The surface covered by the binder ran from a helical face of the target onto the neighbouring strands, mixing aromatic side chains with polar and acidic ones. The target was a YchJ-like middle NTF2-like domain-containing protein from a BD1-7 clade bacterium, and the binder was a nanobody.

Target sequence: MTQSTDQIPCPCHSGQHYPACCGQYHNHSAIPQTAEALMRSRYSAYALGYQMPETCADYLLETSNTPSSERMSLIEYMKQHRWIGLVIIDTSAINADSENAMVEFCALSTPATSYNNQNTNQQLPNQQHERSQFIRRDGRWIYSNGEALKDISFERNALCWCGSGKKYKKCHAL

Starting nanobody: QVQLQESGGGLVQAGGSLRLSCAASGSPISKLSVGWYRQAPGKQREFVAISWLTVTNYAGSVKGRFTISRDNAKNTVYLQMNSLEPEDTAVYYCNVPKTFQFYWGQGTQVTVSA

All structures and effects on binding were computed rather than measured. Residues were numbered sequentially along each chain, not by an antibody scheme. Each step modified the working design, meaning the best so far.

## Step 1: positions 31 and 57

The first substitutions were K to T at position 31 in CDR1 and N to G at position 57 in CDR2. K31 had grazed target N126, while N57 had hydrogen-bonded to target Q80 and rested against T113. Predicted affinity decreased sharply. No reliable pose emerged, so loss of the asparagine's hydrogen bond was only one possible cause.

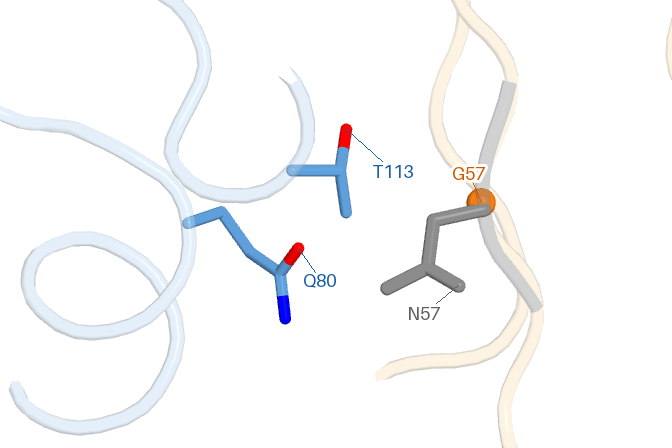
N to G at position 57, overlaid on the earlier pose, with the old residue gray, the new one orange and target Q80 and T113 blue. Throughout, dashed lines are the polar contacts of just the one model drawn; some don't hold up in repeat predictions, and the text doesn't count them.

## Step 2: position 99

In CDR3, T to I at position 99 replaced a residue lying against target E130, G146, E147 and A148. Predicted affinity was essentially unchanged, and threonine stayed. The isoleucine met target Y46, W83 and Q128, with backbone hydrogen bonds to R42, Y46 and Q128. Losses elsewhere, including the salt bridge from binder R45 to target E70, may have offset these gains.

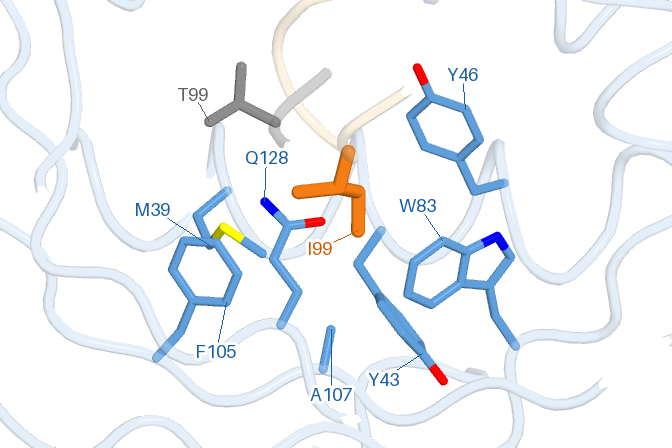
T to I at position 99 near target Y46, W83 and Q128, with the old binder overlaid on the new pose.

## Step 3: positions 33 and 102

S to A at position 33 was paired with F to L at position 102. The serine had hydrogen-bonded to target H81, and the phenylalanine had contacted target L74 and Y77. The pair was inferior by the score and could not be placed with confidence. Removing either the hydroxyl or the aromatic ring could have been responsible.

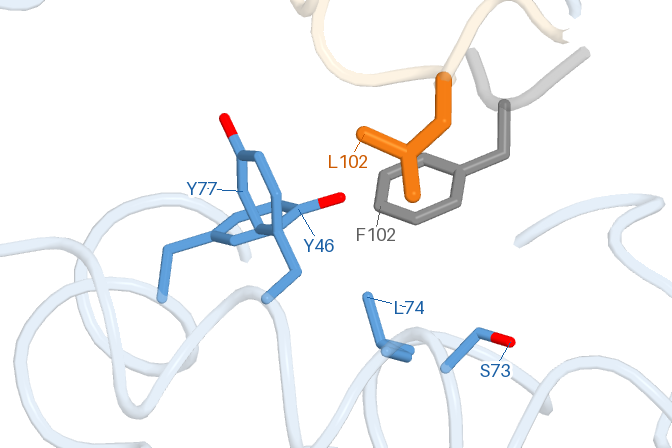
F to L at position 102, with target Y46, S73, L74 and Y77.

## Step 4: positions 33 and 55

S to G at position 33 again removed the hydroxyl bonded to target H81, while V to T at position 55 altered a contact with target P111. A large decrease in predicted affinity followed. No dependable pose was available to explain it, although glycine may have made CDR1 too flexible.

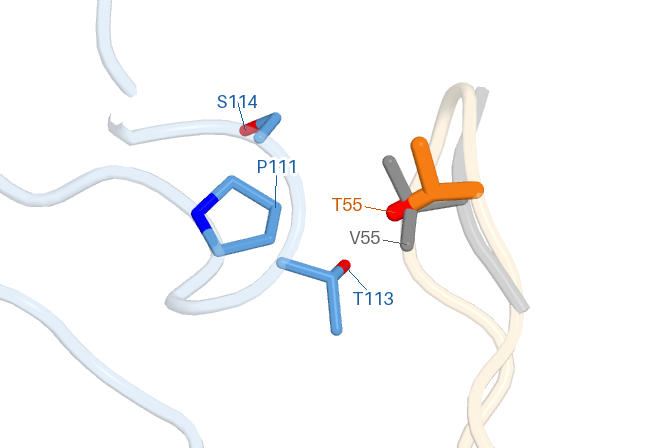
V to T at position 55, overlaid on the earlier pose beside target P111, T113 and S114.

## Step 5: positions 33 and 101

This step combined S to T at position 33, the partner of target H81, with Q to R at position 101. Q101 had touched target Y143 and N145 and formed backbone-mediated hydrogen bonds with Y143 and G146. Predicted affinity increased greatly, and both substitutions entered the working design.

In a shifted pose, T33 kept the bond to target H81 and also met Y77, as its extra methyl group might allow. R101 had no stable partner. Binder Y37 and I50 gained contacts with target S73 and Q80, respectively, while binder R45 lost its salt bridge. The benefit may have come from this reseating, and neither substitution could be credited alone.

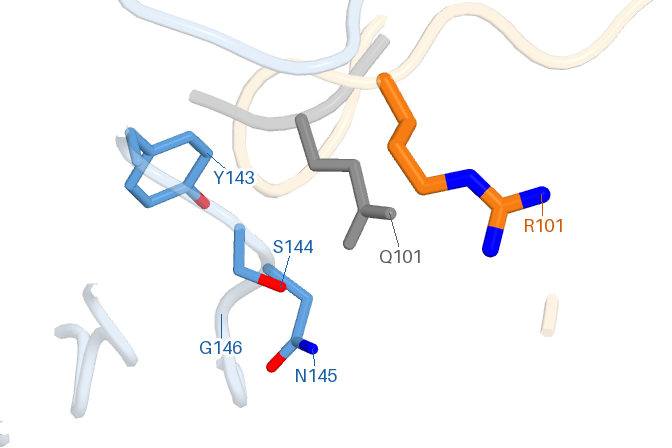
Q to R at position 101, with target Y143, N145 and G146.

## Step 6: position 52

W to F at position 52 shrank a ring that had spanned target H81, S109, T110, P111 and N126. By the score, the variant was inferior. Phenylalanine retained most of these contacts but no longer reached S109, suggesting that the broader indole covered this patch of strands better.

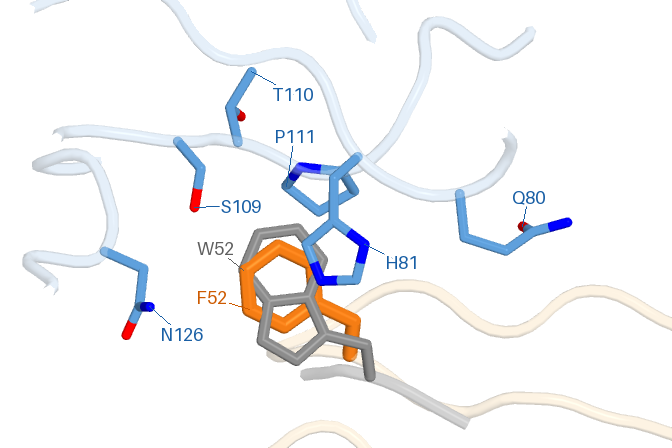
W to F at position 52, with target H81, S109, P111 and N126.

## Step 7: positions 57 and 95

N to I at position 57 and N to R at position 95 replaced residues that had only brushed target Q80 and S73, respectively. Predicted affinity decreased steeply, and the pose was uncertain. Such light contacts did not explain the loss, though the long, charged arginine may have been hard to accommodate.

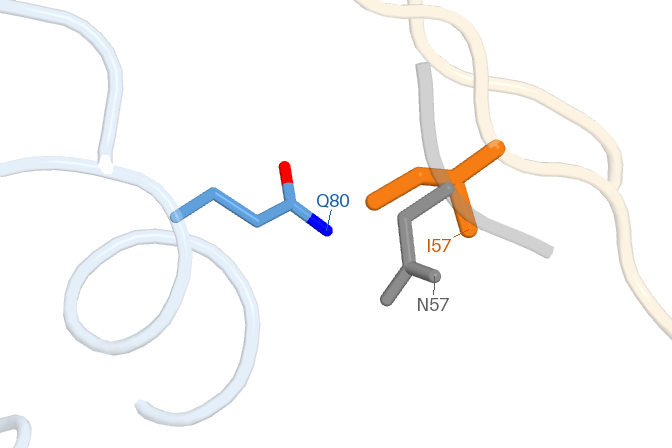
N to I at position 57, beside target Q80.

## Step 8: positions 99 and 100

T to S at position 99 accompanied F to I at position 100. T99 had touched target E130, G146 and A148, with a backbone hydrogen bond to Y143. F100 had lain among target Y46, F105, Q128, E130 and Y143. The result was far inferior by the score. S99 hydrogen-bonded to target E130, and I100 met target R42, Y46 and Y143. The smaller side chains probably filled this region less well.

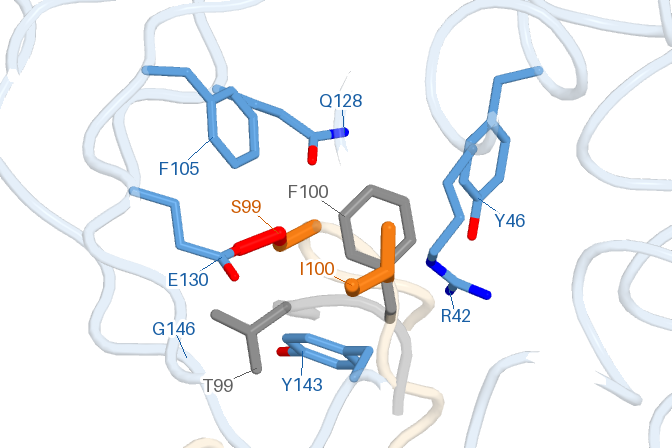
T to S at position 99 and F to I at position 100, with target R42, Y46, E130 and Y143.

## Step 9: positions 99 and 102

T to V at position 99 removed a hydroxyl near target E130, and F to Y at position 102 added one to a ring touching target E70, S73 and L74. Predicted affinity decreased greatly. With no trustworthy pose, a mismatch in polarity was plausible at either site.

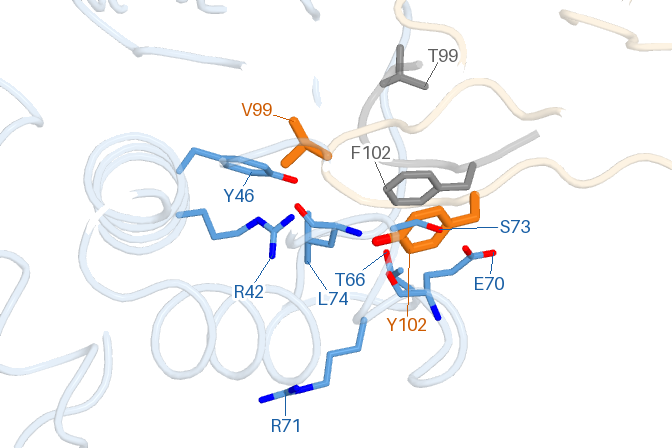
T to V at position 99 and F to Y at position 102, overlaid on the earlier pose near target Y46, E70, S73 and L74.

## Step 10: position 55

V to S at position 55 changed a residue resting on target P111 and T113. The variant was superior by the score and became the working design. Serine kept the P111 contact and hydrogen-bonded to target Q80, while binder T54 gained hydrogen bonds to target T113. A small polar residue seemed to suit these amide and hydroxyl neighbours better than valine.

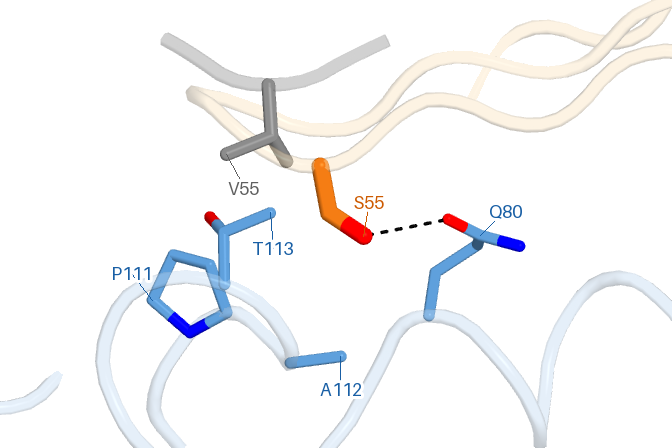
V to S at position 55, with target Q80, P111 and T113.

## Step 11: positions 101 and 102

R to N at position 101 came with F to Y at position 102. R101 had scarcely reached target N145, whereas F102 had contacted target T66, E70, S73 and L74. There was a large decrease in predicted affinity. N101 only skimmed target G146, and Y102 lost target S73 and L74. Both tyrosine variants had now fared badly, hinting that a hydroxyl was unwelcome near the target's leucine, but it was never tested alone.

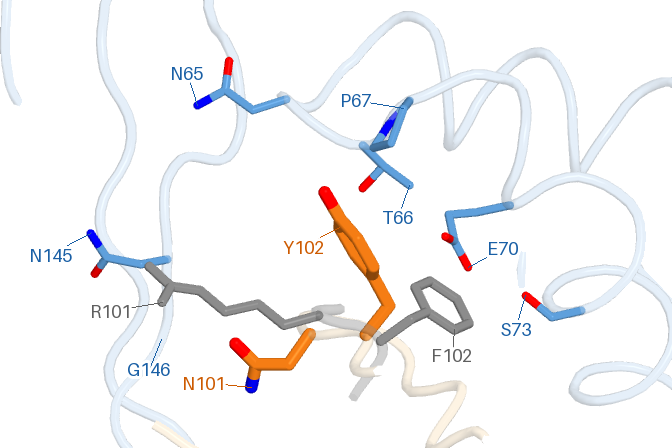
R to N at position 101 and F to Y at position 102, with target T66, E70, N145 and G146.

## Step 12: position 33

T to W at position 33 enlarged the residue that had touched target Y77 and hydrogen-bonded to H81. It proved far inferior by the score. Tryptophan contacted target Y77, Q80 and H81, but the hydrogen bond vanished and the pose moved, separating binder Y37 from target M72. The bulky ring probably prevented close seating against the helix.

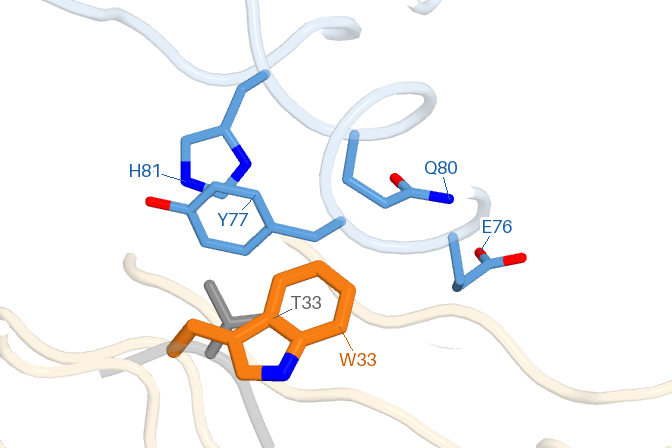
T to W at position 33, with target Y77, Q80 and H81.

## Step 13: position 54

T to D at position 54 put a charge on a residue that had hydrogen-bonded to target T113. Predicted affinity held about level, and threonine was retained. Aspartate bonded to target T113 and S114, apparently exchanging one adequate polar arrangement for another.

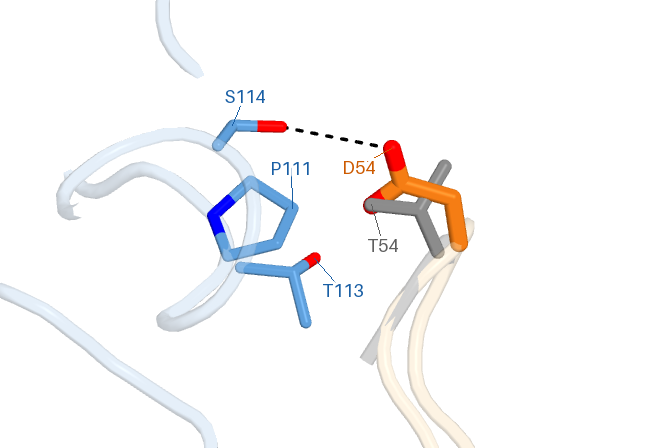
T to D at position 54, with target P111, T113 and S114.

## Step 14: positions 31 and 33

The next substitutions were K to R at position 31 and T to R at position 33. K31 had by then formed a salt bridge with target D151, and T33 had engaged target Y77 and H81. Predicted affinity decreased markedly, and no pose was convincing. Since position 31 kept its charge, crowding at 33 seemed the likelier cause, though the effects were not separated.

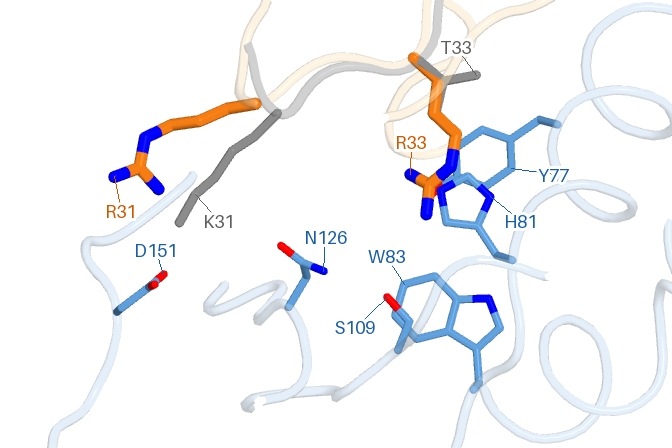
K to R at position 31 and T to R at position 33, overlaid on the earlier pose near target Y77, H81 and D151.

## Step 15: positions 53 and 95

L to V at position 53 shortened a residue touching target P111, and N to F at position 95 replaced one hydrogen-bonded to target S73. By the score this design was far inferior, and its placement was unreliable. As in step 7, a larger residue at 95 may have fitted poorly, but the accompanying substitution could also have mattered.

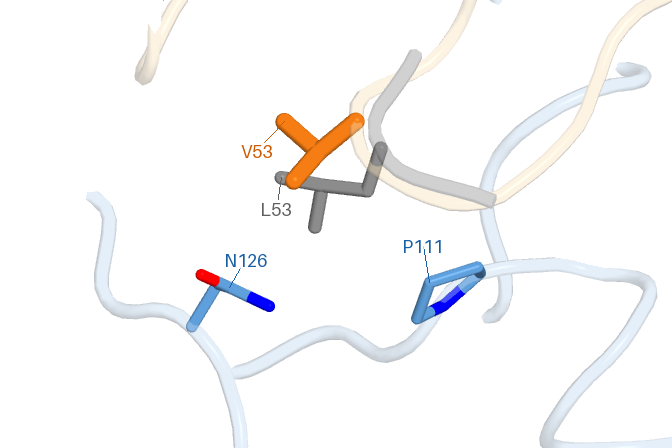
L to V at position 53, overlaid on the earlier pose beside target P111 and N126.

## Step 16: positions 57 and 99

N to S at position 57 was combined with T to I at position 99. N57 had lightly touched target E76 and Q80, while T99 had engaged target E130, Y143, G146 and A148. Predicted affinity decreased sharply. S57 grazed target Q80 and T113, and I99 settled among target Y43, Y46, W83, A107 and Q128. The binder shifted and its T33 lost both partners, a likely cost of that relocation.

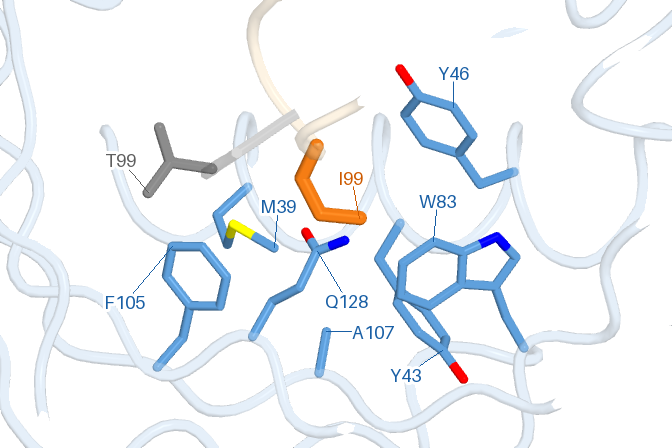
T to I at position 99 near target Y43, Y46, W83 and A107, with the old binder overlaid on the new pose.

## Step 17: position 99

T to I at position 99 was then made alone, replacing the same threonine beside target E130 and Y143. The variant was far inferior by the score, so this substitution sufficed for a large loss. Isoleucine again moved to target aromatics, here Y46, W83 and F105, and binder T33 lost target Y77 and H81. A substitution tolerated in step 2 had become costly, probably because it conflicted with the working design's newer pose.

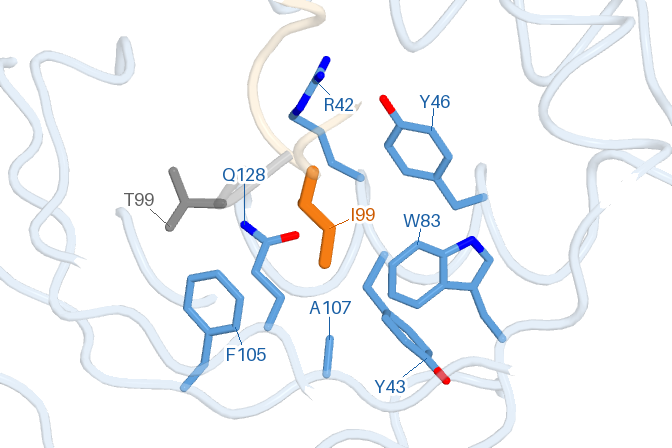
T to I at position 99 near target Y46, W83 and F105, with the old binder overlaid on the new pose.

## Step 18: positions 97 and 100

P to F at position 97 was paired with F to M at position 100. P97 had touched target Y77. F100 had contacted target R42, Y46, L60, S64, T66, L74 and Y143, with a backbone hydrogen bond to T66. Predicted affinity increased, and both substitutions were kept.

F97 reached target Y46 as well as Y77, while M100 lay against target Y46 and Y143. The gain came despite fewer contacts at position 100 and the loss of binder K31's salt bridge. Flexible methionine may have left room for the new ring to pack against both tyrosines, but neither substitution was tested alone.

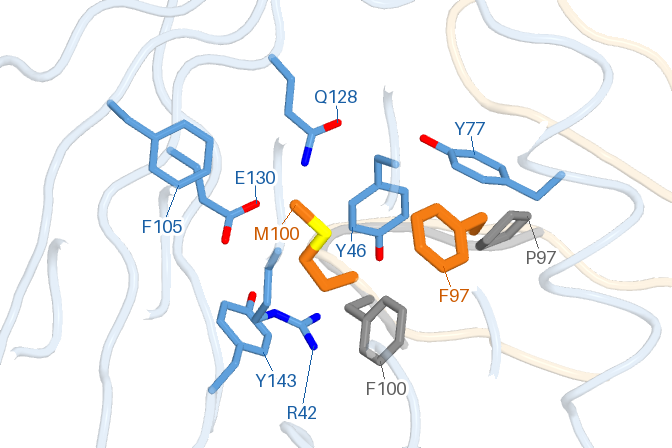
P to F at position 97 and F to M at position 100, with target Y46, Y77 and Y143.

## What the predictions favored

The best design overall came from step 18 and differed from the start by T33, S55, F97, M100 and R101. It was far superior to the start by the score, and its interface was modelled with confidence.

Final nanobody: QVQLQESGGGLVQAGGSLRLSCAASGSPISKLTVGWYRQAPGKQREFVAISWLTSTNYAGSVKGRFTISRDNAKNTVYLQMNSLEPEDTAVYYCNVFKTMRFYWGQGTQVTVSA

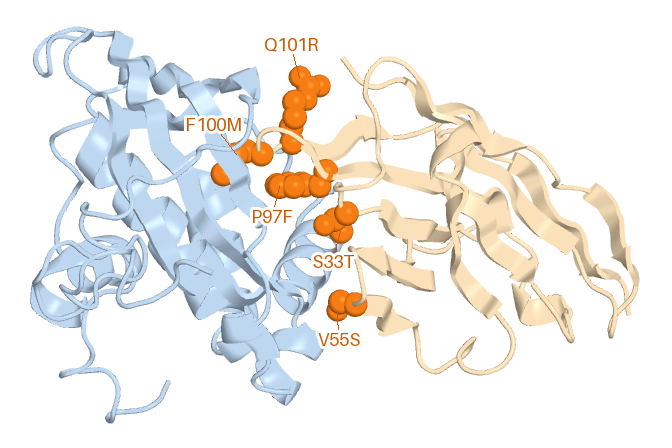
The final complex, with the target pale blue, the binder pale orange and the side chains that differ from the start as orange spheres.

The predictions favored nonpolar CDR3 side chains, with F97 and M100 together covering target Y46, Y77 and Y143, and F102 beside target L74. The binder's framework residues Y37, F47 and W104 extended this cover along the helix. In CDR2, they favored the broad ring of W52 on the strands, with L53 against target P111, followed by small hydrogen-bonding residues: T or D at 54 for target T113, and S at 55 for target Q80.

The favored pose also had compact, polar threonines at binder position 33, against target Y77 and H81, and at 99, beside target E130. In that setting, single substitutions argued against tryptophan at 33, phenylalanine at 52 and isoleucine at 99. Paired substitutions gave weaker grounds for avoiding glycine, alanine or arginine at 33, large residues at 95, replacement of N57 and tyrosine at 102. Added hydrophobic contact appeared to help only when the rest of the interface stayed seated.